A minibinder against an Acetoanaerobium DUF2703 protein

The starting design is a 67-residue minibinder that sets two helices and a strand against a DUF2703 domain-containing protein from Acetoanaerobium.

Target: MFKLIIEWKHLDVDGETCERCSDTGENIVKAINSIESDLDNSNLDIQFIETALNDNEIKESNLILINKIKIEDIIDIKIFDNYCDSCSSLLGKETVCRAVNYNGYSYDEIPIDAIKEAIYKTLGIENKGLKQRSILSNTRTNCSNDSCC

Starting binder: PPPSRRRRIYYIVRYFIRRLLRRARAYARRANGGDGNTTVYSYRDFRIAFRARRLLRILLRAELREQ

Predicted starting complex, target first:
């Protein structure tokens, strides 16, 4: 049995958060759903921790920790700050929030593929580099003739 | 000028969604733990709480579109 603790830290103003944090939260759900489909979740115990941040803690917003480790310390992504329009609207002042660079592209929200990579690495599973395991139309994988299929 | 009917409905719905989120957090915290500004959820409870937040996002987008 594997225990997976996912913490989502986000700015919270009376139950509201900015769009990038909301998109990150949605991407966490999507990433977990994808992984559960891959792993037949009988051996996976998932706990989710929400940390609601005030405006004095905005530098920690849009942050994922997996088993108490920040995502940028698990996989190769870069953290930077940029202007956050929805955060600025919620707080009534110009605000920057965490954003990420992953595989050479910049995102405001943490992308699904980054979250999945971090979870798999945390669990010690290397299945996304396994020869396009989701699609093996490399023609003749292992069941190349009709007798296998 | 008085607030439009749509704007009044927005504030009513926003109020109720915010109350639901606070109650969901309180129940999850009592059941699973957490303190201060931290709430622990089971995965099932997390998905439910996320849906409430998504409704609030939809409401925010509708308000912005109206200006």
């Amino acid at each position: 049995m594997f225990k997976l603790i996912i913490e989502w830290k986000h700015l919270d103003v009376d139950g509201e958060t900015c769009e990038r944090c909301s998109d990150t939260g949605e991407n966490i759900v999507k990433a977990i759903n994808s992984i559960e489909s891959d792993l037949d979740n009988s051996n996976l115990d998932i706990q989710f921790i929400e940390t609601a941040l005030n405006d004095n803690e905005i530098k920690e917003s849009n942050l994922i920790l997996i088993n108490k480790i920040k995502i940028e310390d698990i996989i190769d992504i870069k953290i930077f700050d940029n202007y956050c329009d929805s955060c600025s609207s919620l707080l009534g002042k110009e605000t920057v929030c965490r954003a990420v660079n992953y595989n050479g592209y910049s995102y405001d929200e943490i992308p699904i593929d980054a979250i999945k990579e971090a979870i798999y690495k945390t669990l010690g599973i290397e299945n996304k580099g396994l020869k396009q395991r989701s699609i093996l139309s490399n023609t003749r994988t292992n069941c190349s003739n009709d007798s296998c299929c | 000028p008085p607030p439009s009917r749509r704007r009044r409905i927005y504030y009513i719905v926003r109020y109720f969604i915010r109350r639901l989120l606070r109650r969901a957090r309180a129940y999850a915290r009592r059941a699973n733990g957490g303190d201060g500004n931290t709430t622990v959820y089971s995965y099932r409870d997390f998905r439910i709480a996320f849906r409430a937040r998504r409704l609030l996002r939809i409401l925010l987008r509708a308000e912005l579109r109206e200006q």

The binder's strand pairs with a target strand, and the backbones of binder N37, T39 and Y41 hydrogen bond to target A52, E50 and F48. Arginines on the first helix face the target's acidic loop at D12, D14 and E16, while the second helix lies against target W8 and the helix around V29. All structures and binding effects here are computed predictions, not experimental findings. Each trial is compared with the reference, the best design so far, which at first is the starting binder.

Trial 1. Carrying R53→F, the binder is predicted to bind worse than the reference. R53, on the second helix, rests against target W8 and forms a salt bridge with target E50. The variant has no reliable pose, but a plausible cost is that phenylalanine offers the carboxylate no polar partner.

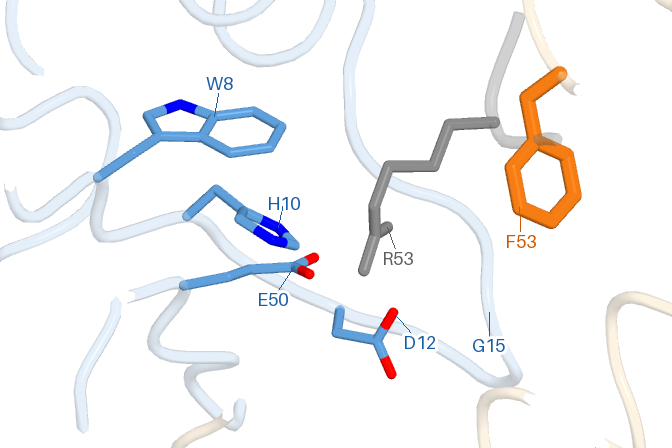
Binder R53→F near target W8, D12 and E50, with the old side chain gray, the new one orange and target residues blue. Throughout, dashed lines are the polar contacts of just the one model drawn; the text follows the consensus of the predictions, so the two can differ.

Trial 2. The change is L21→M + Y41→R + F46→H, and the computed effect is destabilizing. In the reference, binder L21 touches target G15, Y41 lies against target F48 and E50, and F46 meets target V29 and F48. Polar replacements probably suit this largely nonpolar packing poorly, though the variant cannot be placed with confidence.

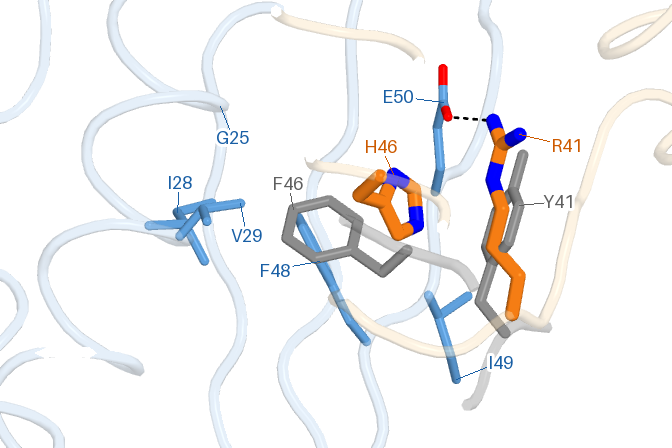
Binder F46→H and Y41→R beside target V29, F48 and E50.

Trial 3. When T38→E is introduced, the modelled complex is weaker. T38, on the binder's strand, only grazes target I49, E50 and T51. An added negative charge may be unwelcome near this acidic surface, but there is no dependable pose to confirm that.

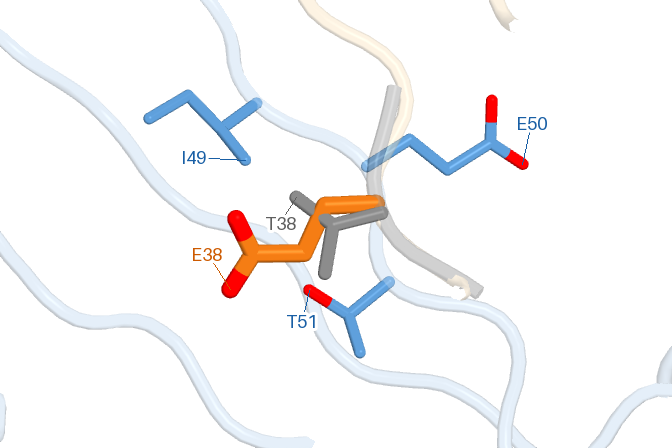
Binder T38→E alongside target I49, E50 and T51.

Trial 4. With R18→Y + Y43→I + R53→L, the interaction is expected to be disfavoured. The binder gives up the arginines that pair with target D14, E16 and E50, and the tyrosine that hydrogen bonds to target N33. The new arrangement is uncertain, and the blame cannot be divided among the substitutions.

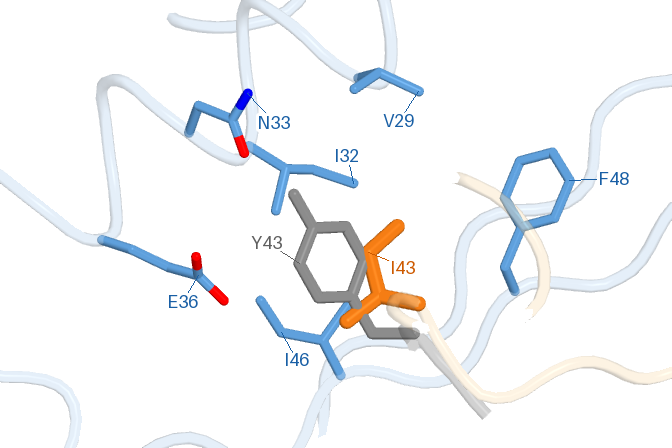
Binder Y43→I among target I32, N33, E36 and F48.

Trial 5. Carrying Y41→F, the binder is predicted to bind less well than the reference. Phenylalanine keeps the ring and could still make the backbone pairing, yet no convincing pose emerges. Only the hydroxyl is removed, which points to its hydrogen bond with target E50.

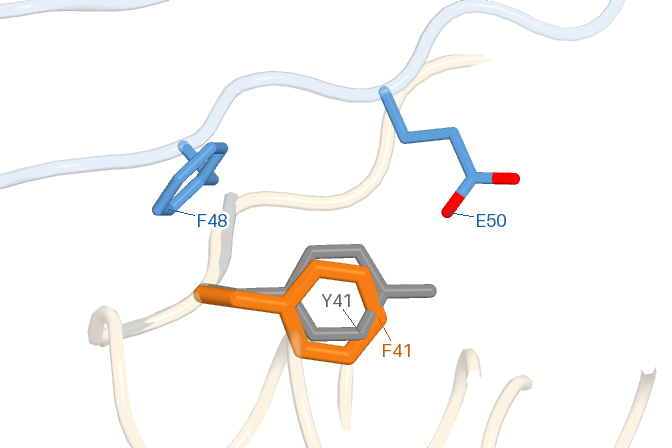
Binder Y41→F with target F48 and E50.

Trial 6. The combination T38→R + Y41→L + F50→Y is computed to destabilize binding. Leucine cannot supply the tyrosine's hydrogen bond to target E50, and binder F50, which sits against target G25, E26 and V29, gains a hydroxyl that may crowd that helix. Without a trustworthy pose, these remain possibilities.

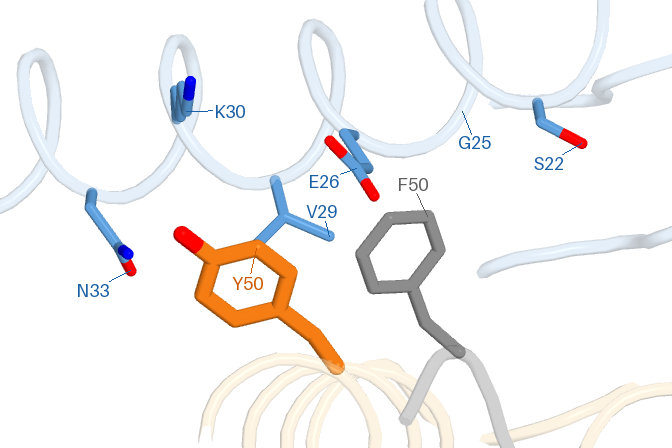
Binder F50→Y facing target G25, E26 and V29.

Trial 7. When R61→W is introduced, the predicted complex is weaker. R61, on the binder's second helix, makes no lasting contact in the reference, and the variant's placement is unresolved. The contacts do not explain this result.

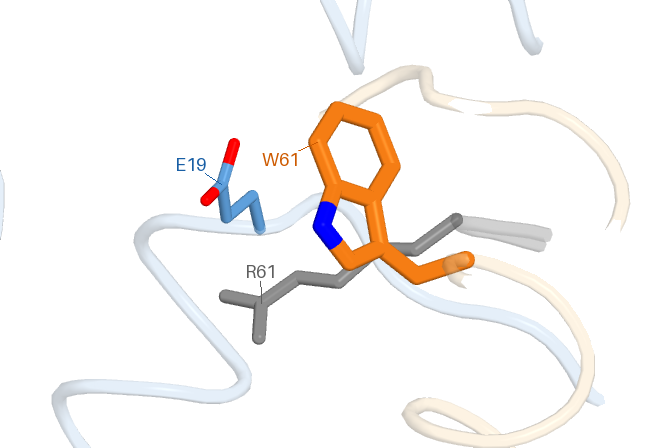
Binder R61→W near target E19.

Trial 8. In the N37→S + Y41→N + R47→N variant, binding is expected to be disfavoured. Binder N37 holds target A52 through hydrogen bonds and packing, Y41 engages target F48 and E50, and R47 merely brushes target N33. Shorter side chains may loosen both ends of the strand pairing, although the variant's pose is too uncertain to tell.

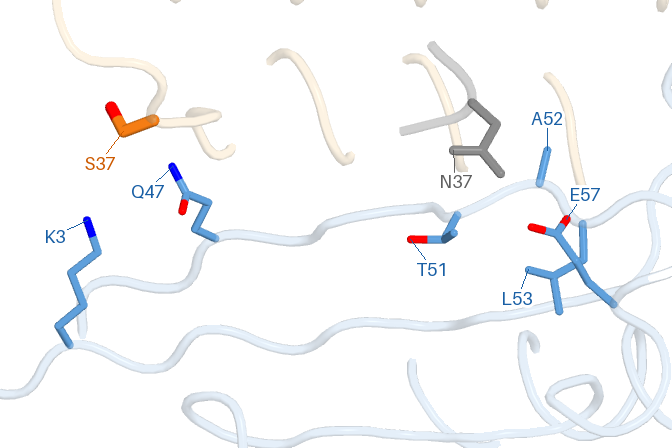
Binder N37→S, laid onto the earlier design's pose, near target T51, A52 and L53.

Trial 9. Carrying F50→I, the binder is predicted to bind better than the reference. Isoleucine keeps the contacts with target G25, E26 and V29 and also reaches target W8. Its neighbours adjust: binder F46 gains target W8, R47 gains target V29, and Y43 trades target I46 for F48, against which binder Y41 no longer packs. The smaller, branched side chain seems to let the helix seat more snugly. This design becomes the reference.

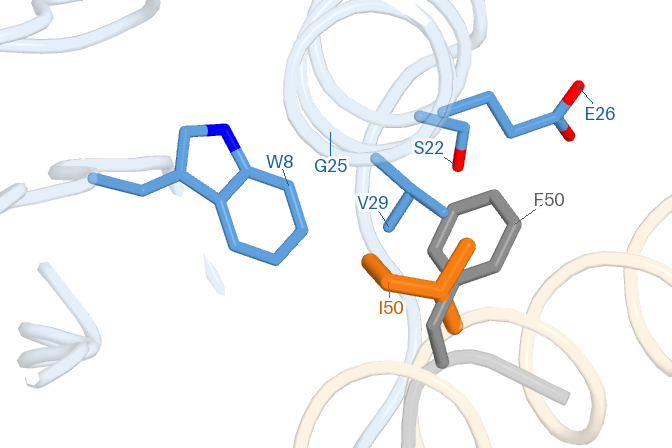
Binder F50→I against target W8, G25, E26 and V29.

Trial 10. The change is R18→M + R25→K + R53→V, and the computed effect is strongly destabilizing. Between them, these binder arginines form salt bridges with target D12, D14, E16 and E50. Only the lysine keeps a charge, so lost electrostatic pairing is a likely cause, though no reliable pose is available.

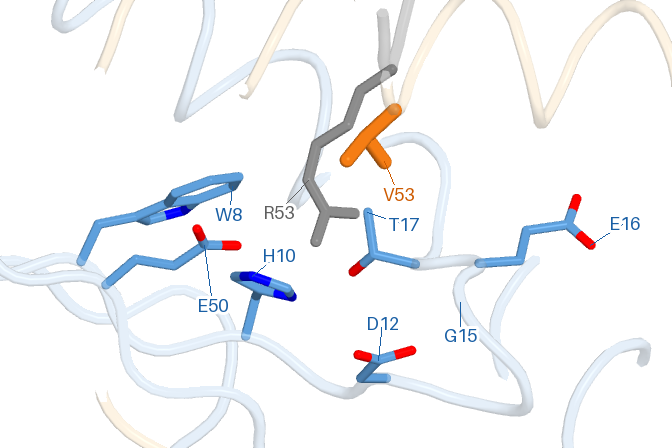
Binder R53→V near target W8, D12 and E50.

Trial 11. When R14→N + R25→Q + Y43→R is introduced, the modelled complex is weaker. Binder R43 finds a salt bridge with target E36, but the neutral amides at 14 and 25 lose hold of target E16, D12 and E50. Binder R18 also loses its salt bridge to target D14, and L21 leaves target G15. The new ion pair apparently cannot make up for a looser grip on the acidic loop.

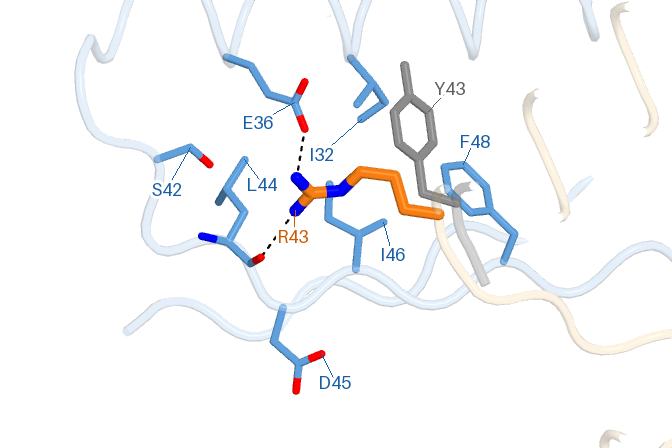
Binder Y43→R beside target I32, E36 and F48.

Trial 12. With Y41→F, now in the binder containing I50, the interaction is expected to be strongly disfavoured. The reference tyrosine still hydrogen bonds to target E50, and without its hydroxyl the binder again has no well-defined placement.

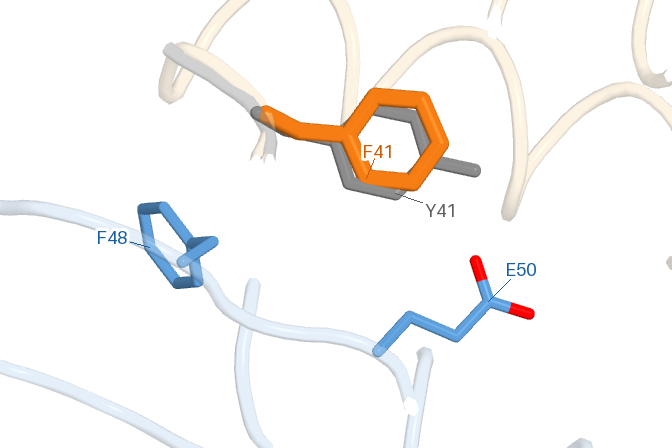
Binder Y41→F next to target F48 and E50.

Trial 13. Carrying R54→K, the binder is predicted to bind about as well as the reference. The lysine settles against target E26, which the arginine only skims, while binder R18 loses its hydrogen bond to the target D14 backbone and R53 its salt bridge to target D12. Keeping the charge at this peripheral site may explain the tolerance. The substitution is not carried forward.

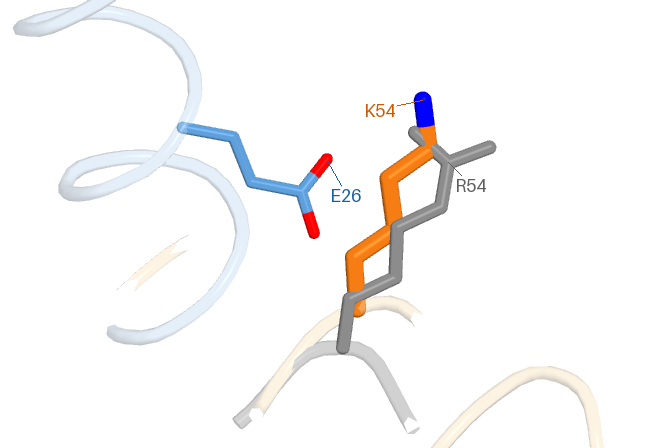
Binder R54→K beside target E26.

Trial 14. The substitution R53→H is computed to stabilize binding greatly. Histidine stays against target W8 and hydrogen bonds to target E50, giving up the arginine's salt bridges and its bond to the target G15 backbone. Binder R57 leaves target D23 and E26 for the T17 backbone and C18, and binder R18 loses its bond to the target D14 backbone. Given the result with phenylalanine, a compact ring that can also hydrogen bond seems to be what suits this site. This is the new reference.

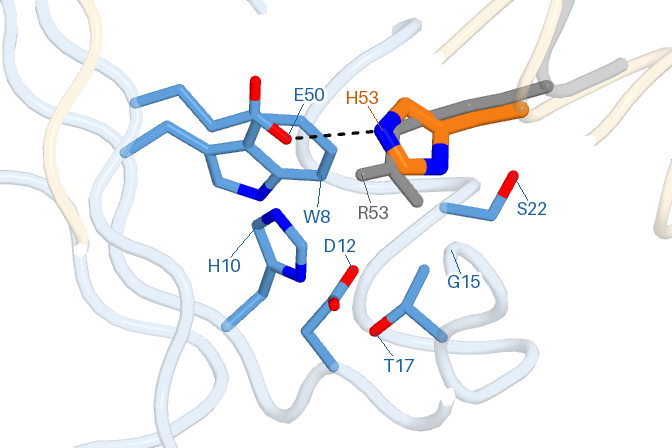
Binder R53→H among target W8, D12, T17 and E50.

Trial 15. When I50→R is introduced, the predicted complex is much weaker. The arginine hydrogen bonds to target S22 and pairs with target E26, but the contact with target W8 goes. Binder L56 picks up target E16, while R57 abandons target T17 and C18 for D23. The added polar contacts probably do not repay putting a long, charged side chain on a nonpolar patch.

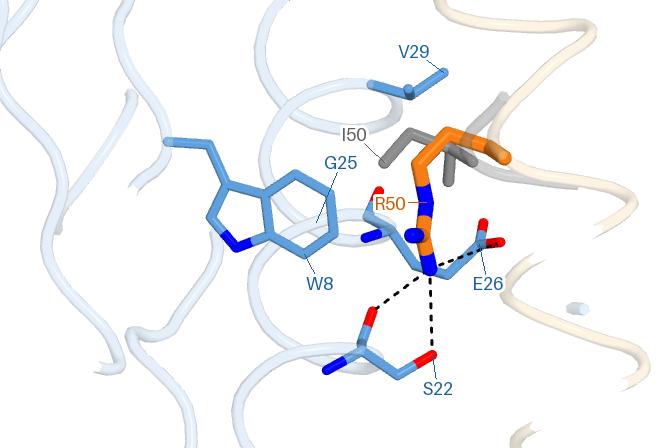
Binder I50→R with target W8, S22, E26 and V29.

Trial 16. With Y41→F in the binder containing I50 and H53, binding is expected to be strongly disfavoured. Once more the pose is unresolved. Binder H53 also hydrogen bonds to target E50 in the reference, but it apparently cannot stand in for the tyrosine hydroxyl.

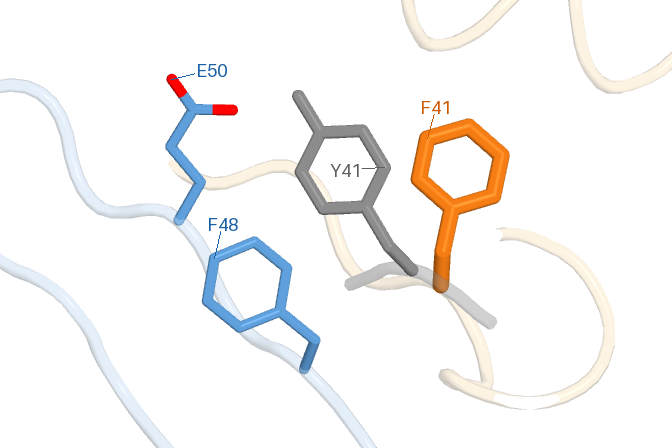
Binder Y41→F alongside target F48 and E50.

Trial 17. Carrying A31→E + Y43→L + L60→R, the binder is predicted to bind better than the reference. Binder R60 forms a salt bridge with target E16 and a hydrogen bond with target S89, where leucine had no stable contact. L43 keeps the packing against target I32 and F48, and binder R47 takes over the hydrogen bond to target N33. Binder R18 regains the target D14 backbone, while position 31 stays off the interface. R60 is a plausible contributor, but no variant isolates it. All three substitutions are kept.

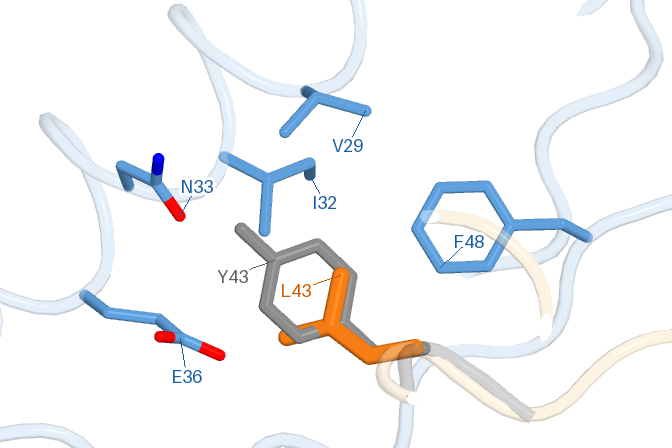
Binder Y43→L near target I32, N33 and F48.

The best design overall carries A31→E + Y43→L + F50→I + R53→H + L60→R. It is predicted to bind far better than the start, and its interface is modelled with confidence.

Final binder: PPPSRRRRIYYIVRYFIRRLLRRARAYARRENGGDGNTTVYSLRDFRIAIRAHRLLRILRRAELREQ

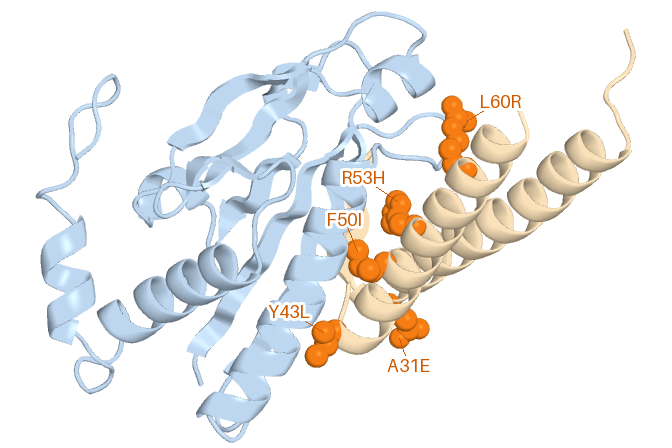
The final complex, with the target pale blue, the binder pale orange and side chains that differ from the start as orange spheres.

The predictions favour a binder that pairs its backbone with target F48, E50 and A52 and presents tyrosine at binder position 41, whose hydroxyl meets target E50. On the second helix, they favour isoleucine at 50 against target W8 and V29, and histidine at 53 between target W8 and E50. Binder F46 and L43 extend the nonpolar face toward target I32 and F48, although neither position is tested alone.

Around that core, the predictions favour positive charge: binder R14, R18, R25 and R60 face the target's acidic loop, and R57 and R61 pair with target E19 in the final model. Much of that evidence comes from combined substitutions. The changes to avoid in the binder are removing the Y41 hydroxyl, placing arginine at 50, making 53 purely nonpolar, introducing glutamate at 38 or tryptophan at 61, and stripping charge from the first helix.